Nanobody substitutions against an Oxalobacteraceae cyclase/dehydrase

The target, a cyclase/dehydrase from Oxalobacteraceae: MTYFFLLLAITCTALVWRKVGASNGSFAVSVKRNHEKGRILFEIQVSGLVRATPQQTWAVLTDYGRLPEFVPDLLSSTLLSRCGDEAILEQRGSAGFLIMRQAIHLVVRVTEHPFSTLDVALVKGNMKHYASRWELTPVDSGAVTGTSTLITYRGSMEPDFFVPLLLGRAKVQADVRKMLAAVVAEVERRP

The starting nanobody, numbered sequentially along its chain: QVQLVESGGGSAQPGGSLRLSCAVSGSNFINKFVGWFRQAPGKQRELVARILVIVGLTNYADSVKGRFTISRDNGWNTVYLQSNSLKPEDSAVYYCNVSDPDSSSPDGANYWGQGTQVTVSS

The predicted pose of the binder on its target:
């Protein structure tokens, strides 16, 4: 299953985890589904802490060819080209719900602001719209080793395929948490 | 603009309890630290407790660990400091503070309340 940039659908304009048990983990997830002029647009914000520096976190997130080793449901991630602070990636995966599987194919442009932000824009794929931003904020956690990083992902997307009505908010929230937890675990595993 | 409304100060006996409240409104503060600093006469202002609202990360001064608990309400627009087992050395003016979590930022959003007196008498 691939949910790297497809995690996440379903309505809430507030911090859902705050009301349904956001304190039972280090992650906060907000998912909003907008219907406007016949369009369905998903807006997502996910935040979590990693006990590592922004530099260590950045190294994992920009290790584009290795993302499939730890990101759930990402089948391939290939750096097609790089020019300065811009990279073009081709990513393939599959999203499953029950017995259905939906192939996901994206070519994206990533604009890198080292140790701070990744801005991701759609070049082509089975999305009518896709954009996201990864933001790394150093946090003084008070720990002896000093540094934690607040990771914030913000994304918006409009699929160019049918999205089942059974795609529940709880499943999206679980998948988003699983994705970010995998990133956090990999960052903290590396030296 | 961020606005801070503080309440809950006053007098207590040693071993007693007080609950401080800070209601925060205005700009986006959920990705910021909200908490309290205190200043006793002749001393420097010191951190007491703070919470990074969006994820619930807390920091406490060593002098209050195990006695004070910082929390946030369900709406995430009010932060509370439950201050138990109070000692005369806890007497100070307590200031609610909203600050940027980015430790490398020269001066992020940094807002202060007007202060609430806490007095612990024997």
């Amino acid at each position: 299953m691939t949910y790297f940039f497809l995690l996440l659908a379903i309505t809430c304009t507030a911090l859902v985890w705050r009301k349904v048990g956001a304190s039972n983990g280090s992650f906060a997830v907000s998912v909003k589904r907008n219907h406007e002029k016949g369009r369905i647009l998903f807006e997502i914000q996910v935040s979590g802490l990693v006990r590592a520096t922004p530099q260590q976190t950045w190294a994992v997130l920009t290790d584009y060819g290795r993302l499939p080793e730890f990101v759930p449901d990402l089948l391939s991630s290939t750096l097609l080209s790089r020019c300065g602070d811009e990279a073009i990636l081709e990513q393939r995966g599959s999203a499953g719900f029950l017995i259905m599987r939906q192939a996901i194919h994206l070519v994206v442009r990533v604009t890198e602001h080292p140790f701070s932000t990744l801005d991701v824009a759609l070049v082509k794929g089975n999305m009518k719209h896709y954009a996201s931003r990864w933001e790394l904020t150093p946090v003084d956690s008070g720990a002896v080793t000093g540094t934690s990083t607040l990771i914030t992902y913000r994304g918006s997307m409009e699929p160019d395929f049918f999205v089942p009505l059974l795609l529940g908010r709880a499943k999206v929230q679980a998948d988003v948490r699983k994705m970010l937890a995998a990133v956090v675990a990999e960052v903290e595993r590396r030296p | 603009q961020v606005q801070l409304v503080e309440s809950g100060g006053g007098s207590a006996q040693p071993g007693g309890s007080l609950r401080l409240s800070c209601a925060v409104s205005g700009s986006n503060f959920i990705n910021k630290f909200v908490g309290w600093f205190r200043q006793a006469p002749g001393k420097q202002r010191e951190l007491v407790a703070r919470i990074l609202v969006i994820v619930g990360l807390t920091n406490y001064a060593d002098s209050v660990k195990g006695r004070f608990t910082i929390s946030r309400d369900n709406g995430w627009n009010t932060v509370y400091l439950q201050s138990n087992s109070l000692k005369p050395e806890d007497s100070a003016v307590y200031y609610c503070n909203v600050s940027d979590p980015d430790s490398s930022s020269p001066d992020g959003a940094n807002y202060w309340g007007q202060g609430t007196q806490v007095t612990v008498s024997s």

All structures and binding effects described here are computed predictions, and none has been measured.

1. The first candidate is Leu57Asn, in CDR2, where the leucine rests against the target's Leu49 and Ser141. Adding this substitution to the binder should make binding weaker. The model cannot place the candidate reliably, probably because a small polar amide is a poor partner for Leu49. The starting design remains the template.

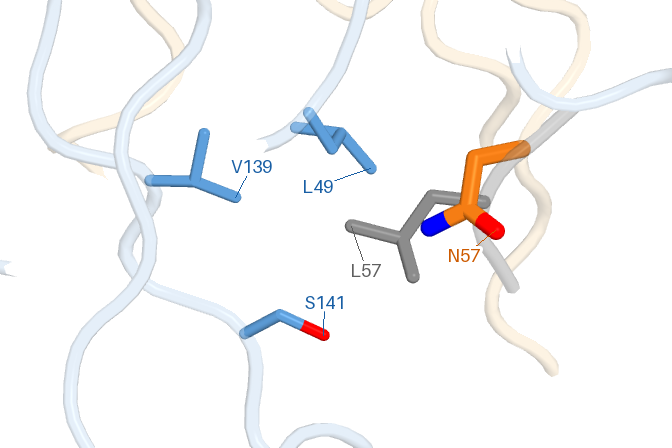
Leu57Asn beside target Leu49, Val139 and Ser141, with the old side chain gray, the new one orange and the target's residues blue. Only one of the repeated predictions is pictured each time, with dashes for its possible hydrogen bonds; the text counts only contacts that most of the models share.

2. Arg50Tyr replaces a CDR2 arginine that hydrogen-bonds to the backbone of target Asp140. According to the structural model, it decreases binding, and the template stays. No dependable pose emerges. Tyrosine presumably cannot reproduce the bond made by the long, flexible arginine, and it removes a positive charge near an acidic loop residue.

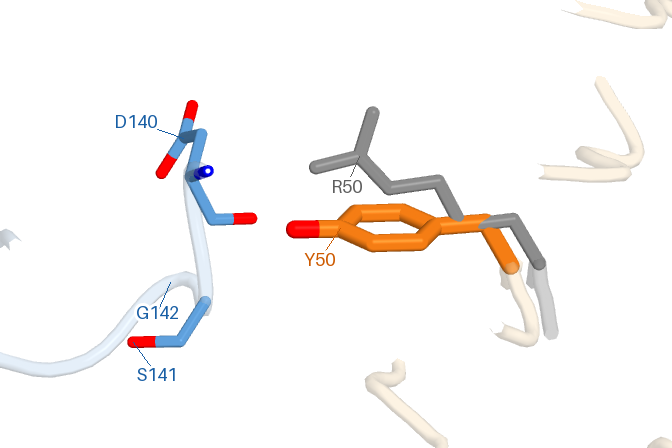
Arg50Tyr, overlaid on the template's pose, near target Asp140, Ser141 and Gly142.

3. The binder is altered by Phe33Tyr in CDR1, Leu52Arg in CDR2 and Ser103Ile in CDR3. Phe33 and Leu52 both lie against target Val139, while Ser103 has no lasting contact. The predicted grip loosens, the pose becomes uncertain, and none of the three is kept. A hydroxyl and a charge beside a hydrophobic valine are plausible causes, but the effects cannot be separated.

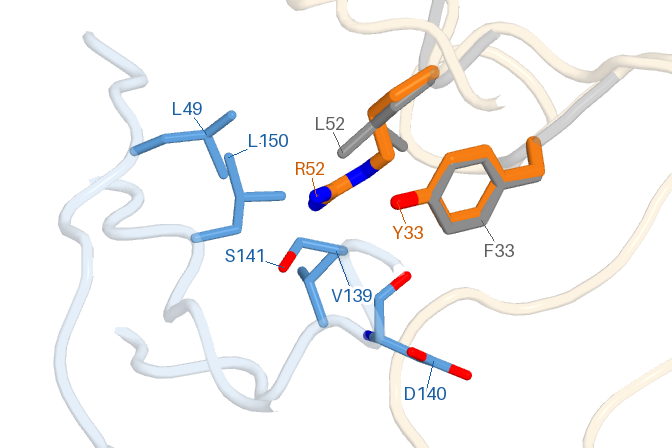
Leu52Arg and Phe33Tyr, overlaid on the template's pose, around target Leu49, Val139 and Leu150.

4. Asp102Ser changes a CDR3 residue that touches target Thr137 and Pro138 and forms a backbone-to-backbone hydrogen bond with the latter. It is worth a look because it improves predicted binding, and this candidate becomes the template. Ser102 stays against Pro138 and now hydrogen-bonds to target Asp140, while the binder's Pro101 pairs its backbone with that of Asp140. Binder Asn31 and Ile54 also reach target Leu150, although Leu57 and Asn59 let go of target Ser141. Exchanging a negative charge for a small hydrogen-bond donor likely lets CDR3 settle beside the acidic Asp140.

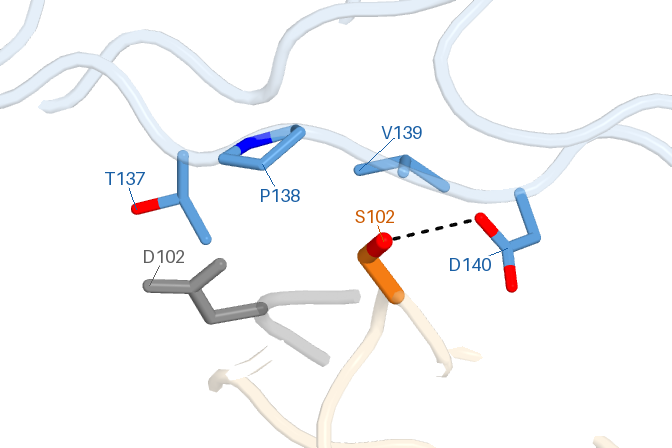
Asp102Ser alongside target Thr137, Pro138, Val139 and Asp140.

5. Next come Leu57Tyr, Asp100Pro and Ser103Arg together. In the template, Leu57 touches target Leu49, Asp100 in CDR3 has no stable contact, and Ser103 hydrogen-bonds to target Asp140 through backbone and side chain. The thing to know about this set is that it greatly strengthens the predicted interaction, so all three enter the template. Tyr57 covers Leu49 and target Ser141, hydrogen-bonding to the serine's backbone. Arg103 keeps the backbone bond, forms a salt bridge with Asp140, and hydrogen-bonds to target Thr145 and the backbone of Ala143. Pro100 stays off the target but may stiffen CDR3. This comparison cannot apportion the credit.

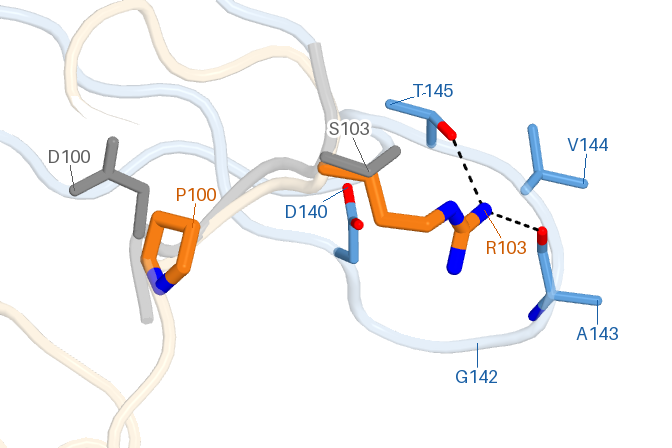
Ser103Arg and Asp100Pro near the target loop containing Asp140, Ala143 and Thr145.

6. Tyr57Arg removes the ring that lies against target Leu49 and Ser141 and bonds to the latter's backbone. This substitution should make binding weaker, and it is not kept. Arg57 retains only Leu49. Binder Ile54 gains target Ala28 and Arg103 gains a bond to the target's Gly142 backbone, but Arg50 loses its bond to target Asp140 and Val55 leaves target Leu150. A flexible, charged chain seems to support this region less well than a broad ring.

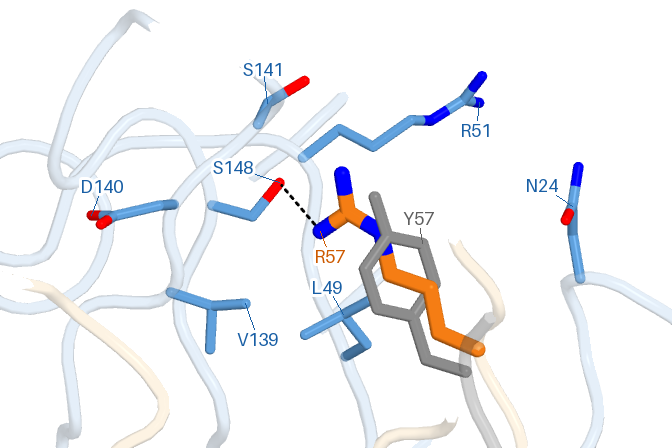
Tyr57Arg among target Asn24, Leu49, Arg51, Val139 and Ser141.

7. Gly56Ala adds a methyl group at a CDR2 position with no persistent target contact. In the structural model, it increases binding and joins the template. Ala56 only grazes target Gly25 and Ser26, which hardly explains the gain. Alanine may help by restricting the loop's flexibility.

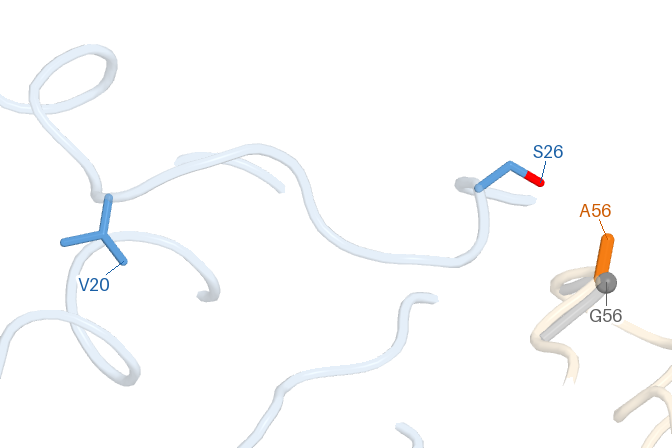
Gly56Ala with target Val20 and Ser26.

8. The binder is next altered by Val55His. This CDR2 valine nestles against target Ser47, Gly48 and Leu150, while its backbone hydrogen-bonds to target Ser26. The predicted grip is loosened severely, and the template keeps valine. The model finds no convincing arrangement for the complex. A larger, polar ring probably cannot fit this close to the target strand without disturbing the backbone bonds.

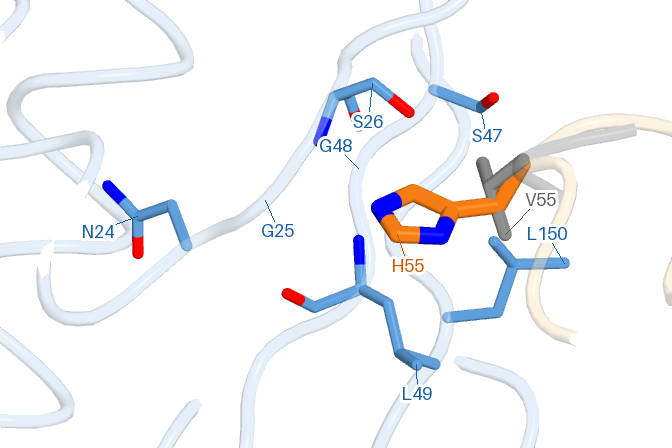
Val55His amid target Ser26, Ser47, Gly48 and Leu150.

9. Leu52Gln changes the CDR2 leucine that contacts target Val139. It deserves a look because it badly impairs predicted binding, leaving no reliable pose, and the template is unchanged. Glutamine is not much larger than leucine, so the likely problem is a polar amide against a hydrophobic surface. That suggests Leu52Arg contributed to the loss in candidate 3.

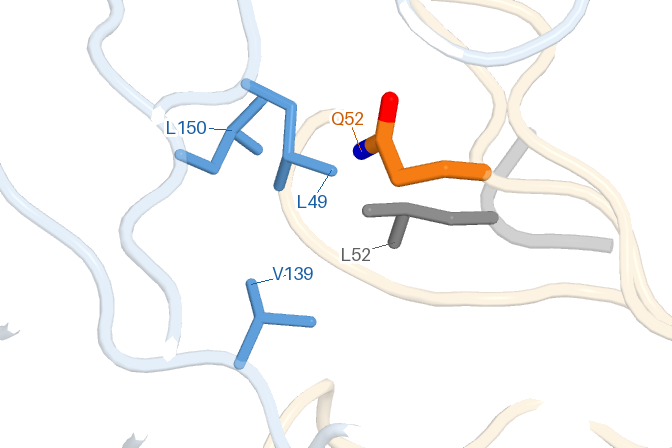
Leu52Gln facing target Leu49, Val139 and Leu150.

10. This candidate combines Val55Leu, Ser102Leu and Ser104Leu. Val55 holds target Ser26, Ser47, Gly48 and Leu150. In CDR3, Ser102 touches target Pro138 and Val139 and hydrogen-bonds to Asp140, while Ser104 just brushes target Thr145. The thing to know is that the combination sharply weakens the predicted interaction, and it is dropped. The binder can no longer be placed with confidence. Leucine could crowd position 55, and it has no hydroxyl to offer at 102, but no single substitution can be blamed.

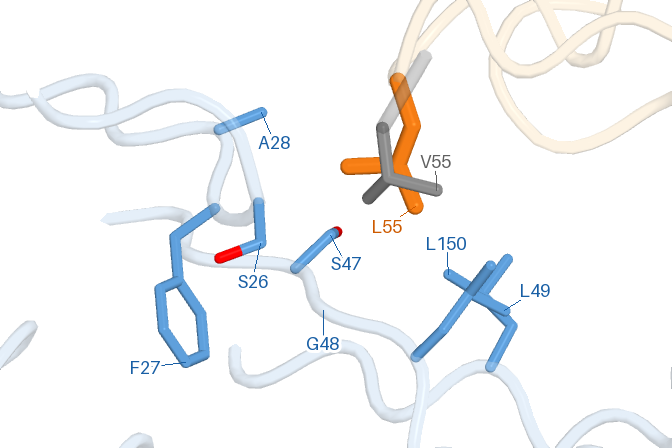
Val55Leu among target Ser26, Ser47, Gly48 and Leu150.

11. Asn28Thr, Ser102Arg and Arg103Ala come together. Asn28 in CDR1 has no regular contact. Ser102 touches target Pro138 and Val139 and bonds to Asp140, and Arg103 makes a backbone bond and a salt bridge to Asp140 and a hydrogen bond to target Thr145. Adding these substitutions should make binding weaker, so the template stands. Thr28 remains off the target, Arg102 leans on Pro138 and Asp140 without bonding, and Ala103 keeps only the backbone bond. Losing side-chain bonds to Asp140 from both positions at once is a plausible explanation.

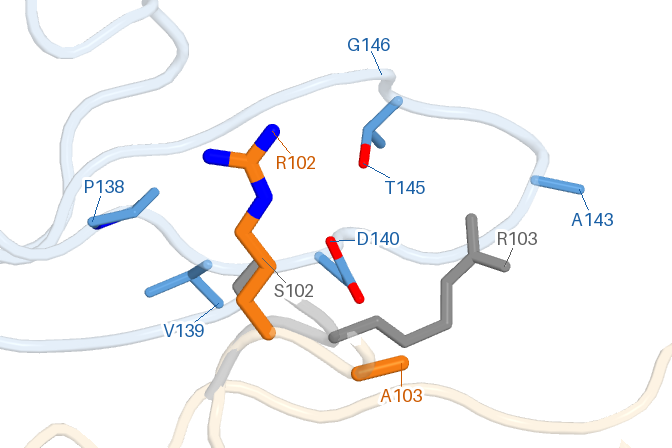
Ser102Arg and Arg103Ala near target Pro138, Val139, Asp140 and Thr145.

12. Here the substitutions are Tyr57Leu, Thr58Ala and Arg103Thr. In the template, Tyr57 rests on target Leu49, its CDR2 neighbor Thr58 has no consistent contact, and Arg103 engages target Asp140 and Thr145. According to the model, the set decreases binding greatly, and none is retained. Leu57 still touches Leu49, Ala58 makes no steady contact, and Thr103 hydrogen-bonds to Asp140 through backbone and side chain. The salt bridge, the Thr145 bond and the ring at 57 are gone, but the contacts do not reveal why the loss is so large.

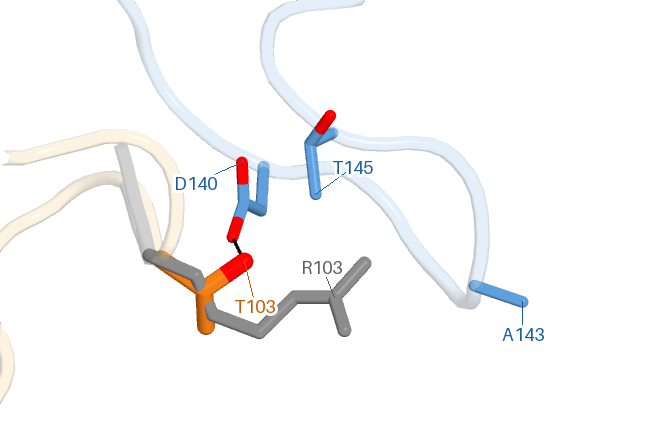
Arg103Thr beside target Asp140, Ala143 and Thr145.

13. The binder is altered by Tyr57Thr alone, replacing the ring that lies on target Leu49. Its predicted grip is thereby loosened, and tyrosine stays. Thr57 still reaches Leu49, but binder Arg50 loses its bond to the backbone of target Asp140, as it does with arginine at 57. The tyrosine may therefore help hold the neighboring contacts in place.

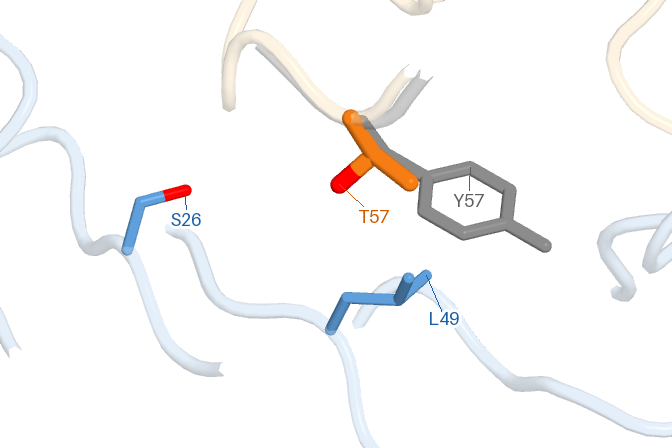
Tyr57Thr near target Ser26 and Leu49, with the template overlaid on the candidate's pose.

14. Asn31Tyr enlarges a CDR1 residue that touches target Leu150. It is worth a look because it improves predicted binding, and it passes into the template. Tyr31 trades Leu150 for hydrogen bonds to target Gln45 and Arg154, while binder Ile54 picks up target Ala28 and Tyr57 picks up target Val139. The longer side chain apparently carries its hydroxyl to polar strand residues beyond asparagine's reach.

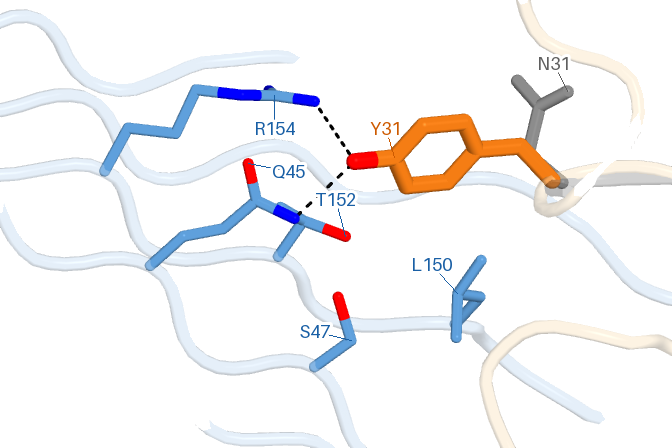
Asn31Tyr with target Gln45, Leu150 and Arg154.

15. Arg103Ser restores the original residue where arginine makes a backbone bond and a salt bridge to target Asp140 and bonds to the backbone of target Ala143. The thing to know is that it leaves the predicted interaction about the same, and the template keeps arginine. Ser103 bonds to Asp140 through both backbone and side chain, which seems sufficient. The salt bridge thus looks dispensable here, hinting that the gain in candidate 5 owes more to Tyr57, Pro100 or both.

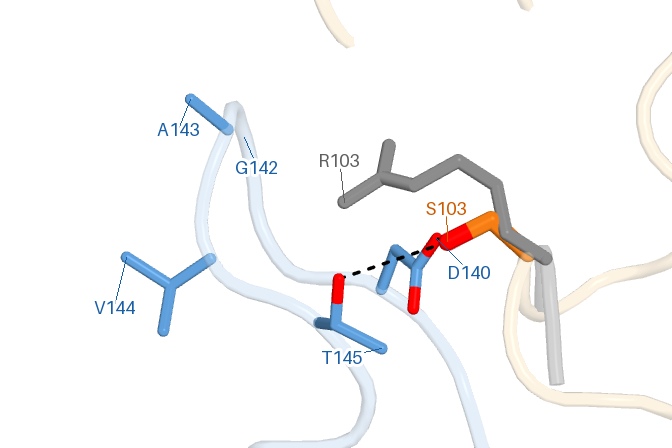
Arg103Ser beside target Asp140, Ala143 and Thr145.

The best design is candidate 14, carrying Asn31Tyr, Gly56Ala, Leu57Tyr, Asp100Pro, Asp102Ser and Ser103Arg. It has a confidently modelled interface and is predicted to bind far better than the starting nanobody.

Its sequence is: QVQLVESGGGSAQPGGSLRLSCAVSGSNFIYKFVGWFRQAPGKQRELVARILVIVAYTNYADSVKGRFTISRDNGWNTVYLQSNSLKPEDSAVYYCNVSPPSRSSPDGANYWGQGTQVTVSS

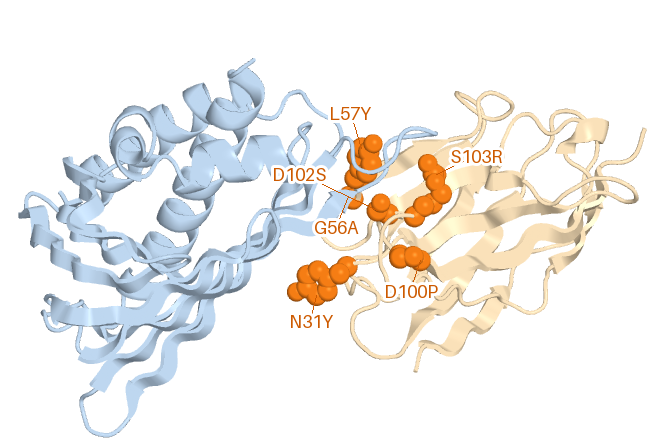
The whole final complex, with the target pale blue, the binder pale orange and the side chains that differ from the start as orange spheres.

The predictions favor a binder that covers the target's hydrophobic Val139, Leu49 and Leu150 and hydrogen-bonds around their edges. Binder Phe33, Leu52 and Pro101 meet Val139, and Ile54 and Val55 lie along the strands at target Ser47 and Leu150. Position 52 appears to need a nonpolar side chain, and 55 a compact one that lets its backbone reach target Ser26. Tyrosine is preferred at 57, over Leu49, and at 31, where it reaches target Gln45 and Arg154. Alanine is favored over glycine at 56.

The other anchor is target Asp140, held by binder Arg50 and CDR3 residues 101 to 103. Here the predictions favor arginine at 50, serine at 102, and a side chain able to donate a hydrogen bond at 103, where serine and arginine do about equally well. They argue against a negative charge at 102, tyrosine at 50, polar residues at 52, extra bulk at 55, and small or charged replacements for Tyr57.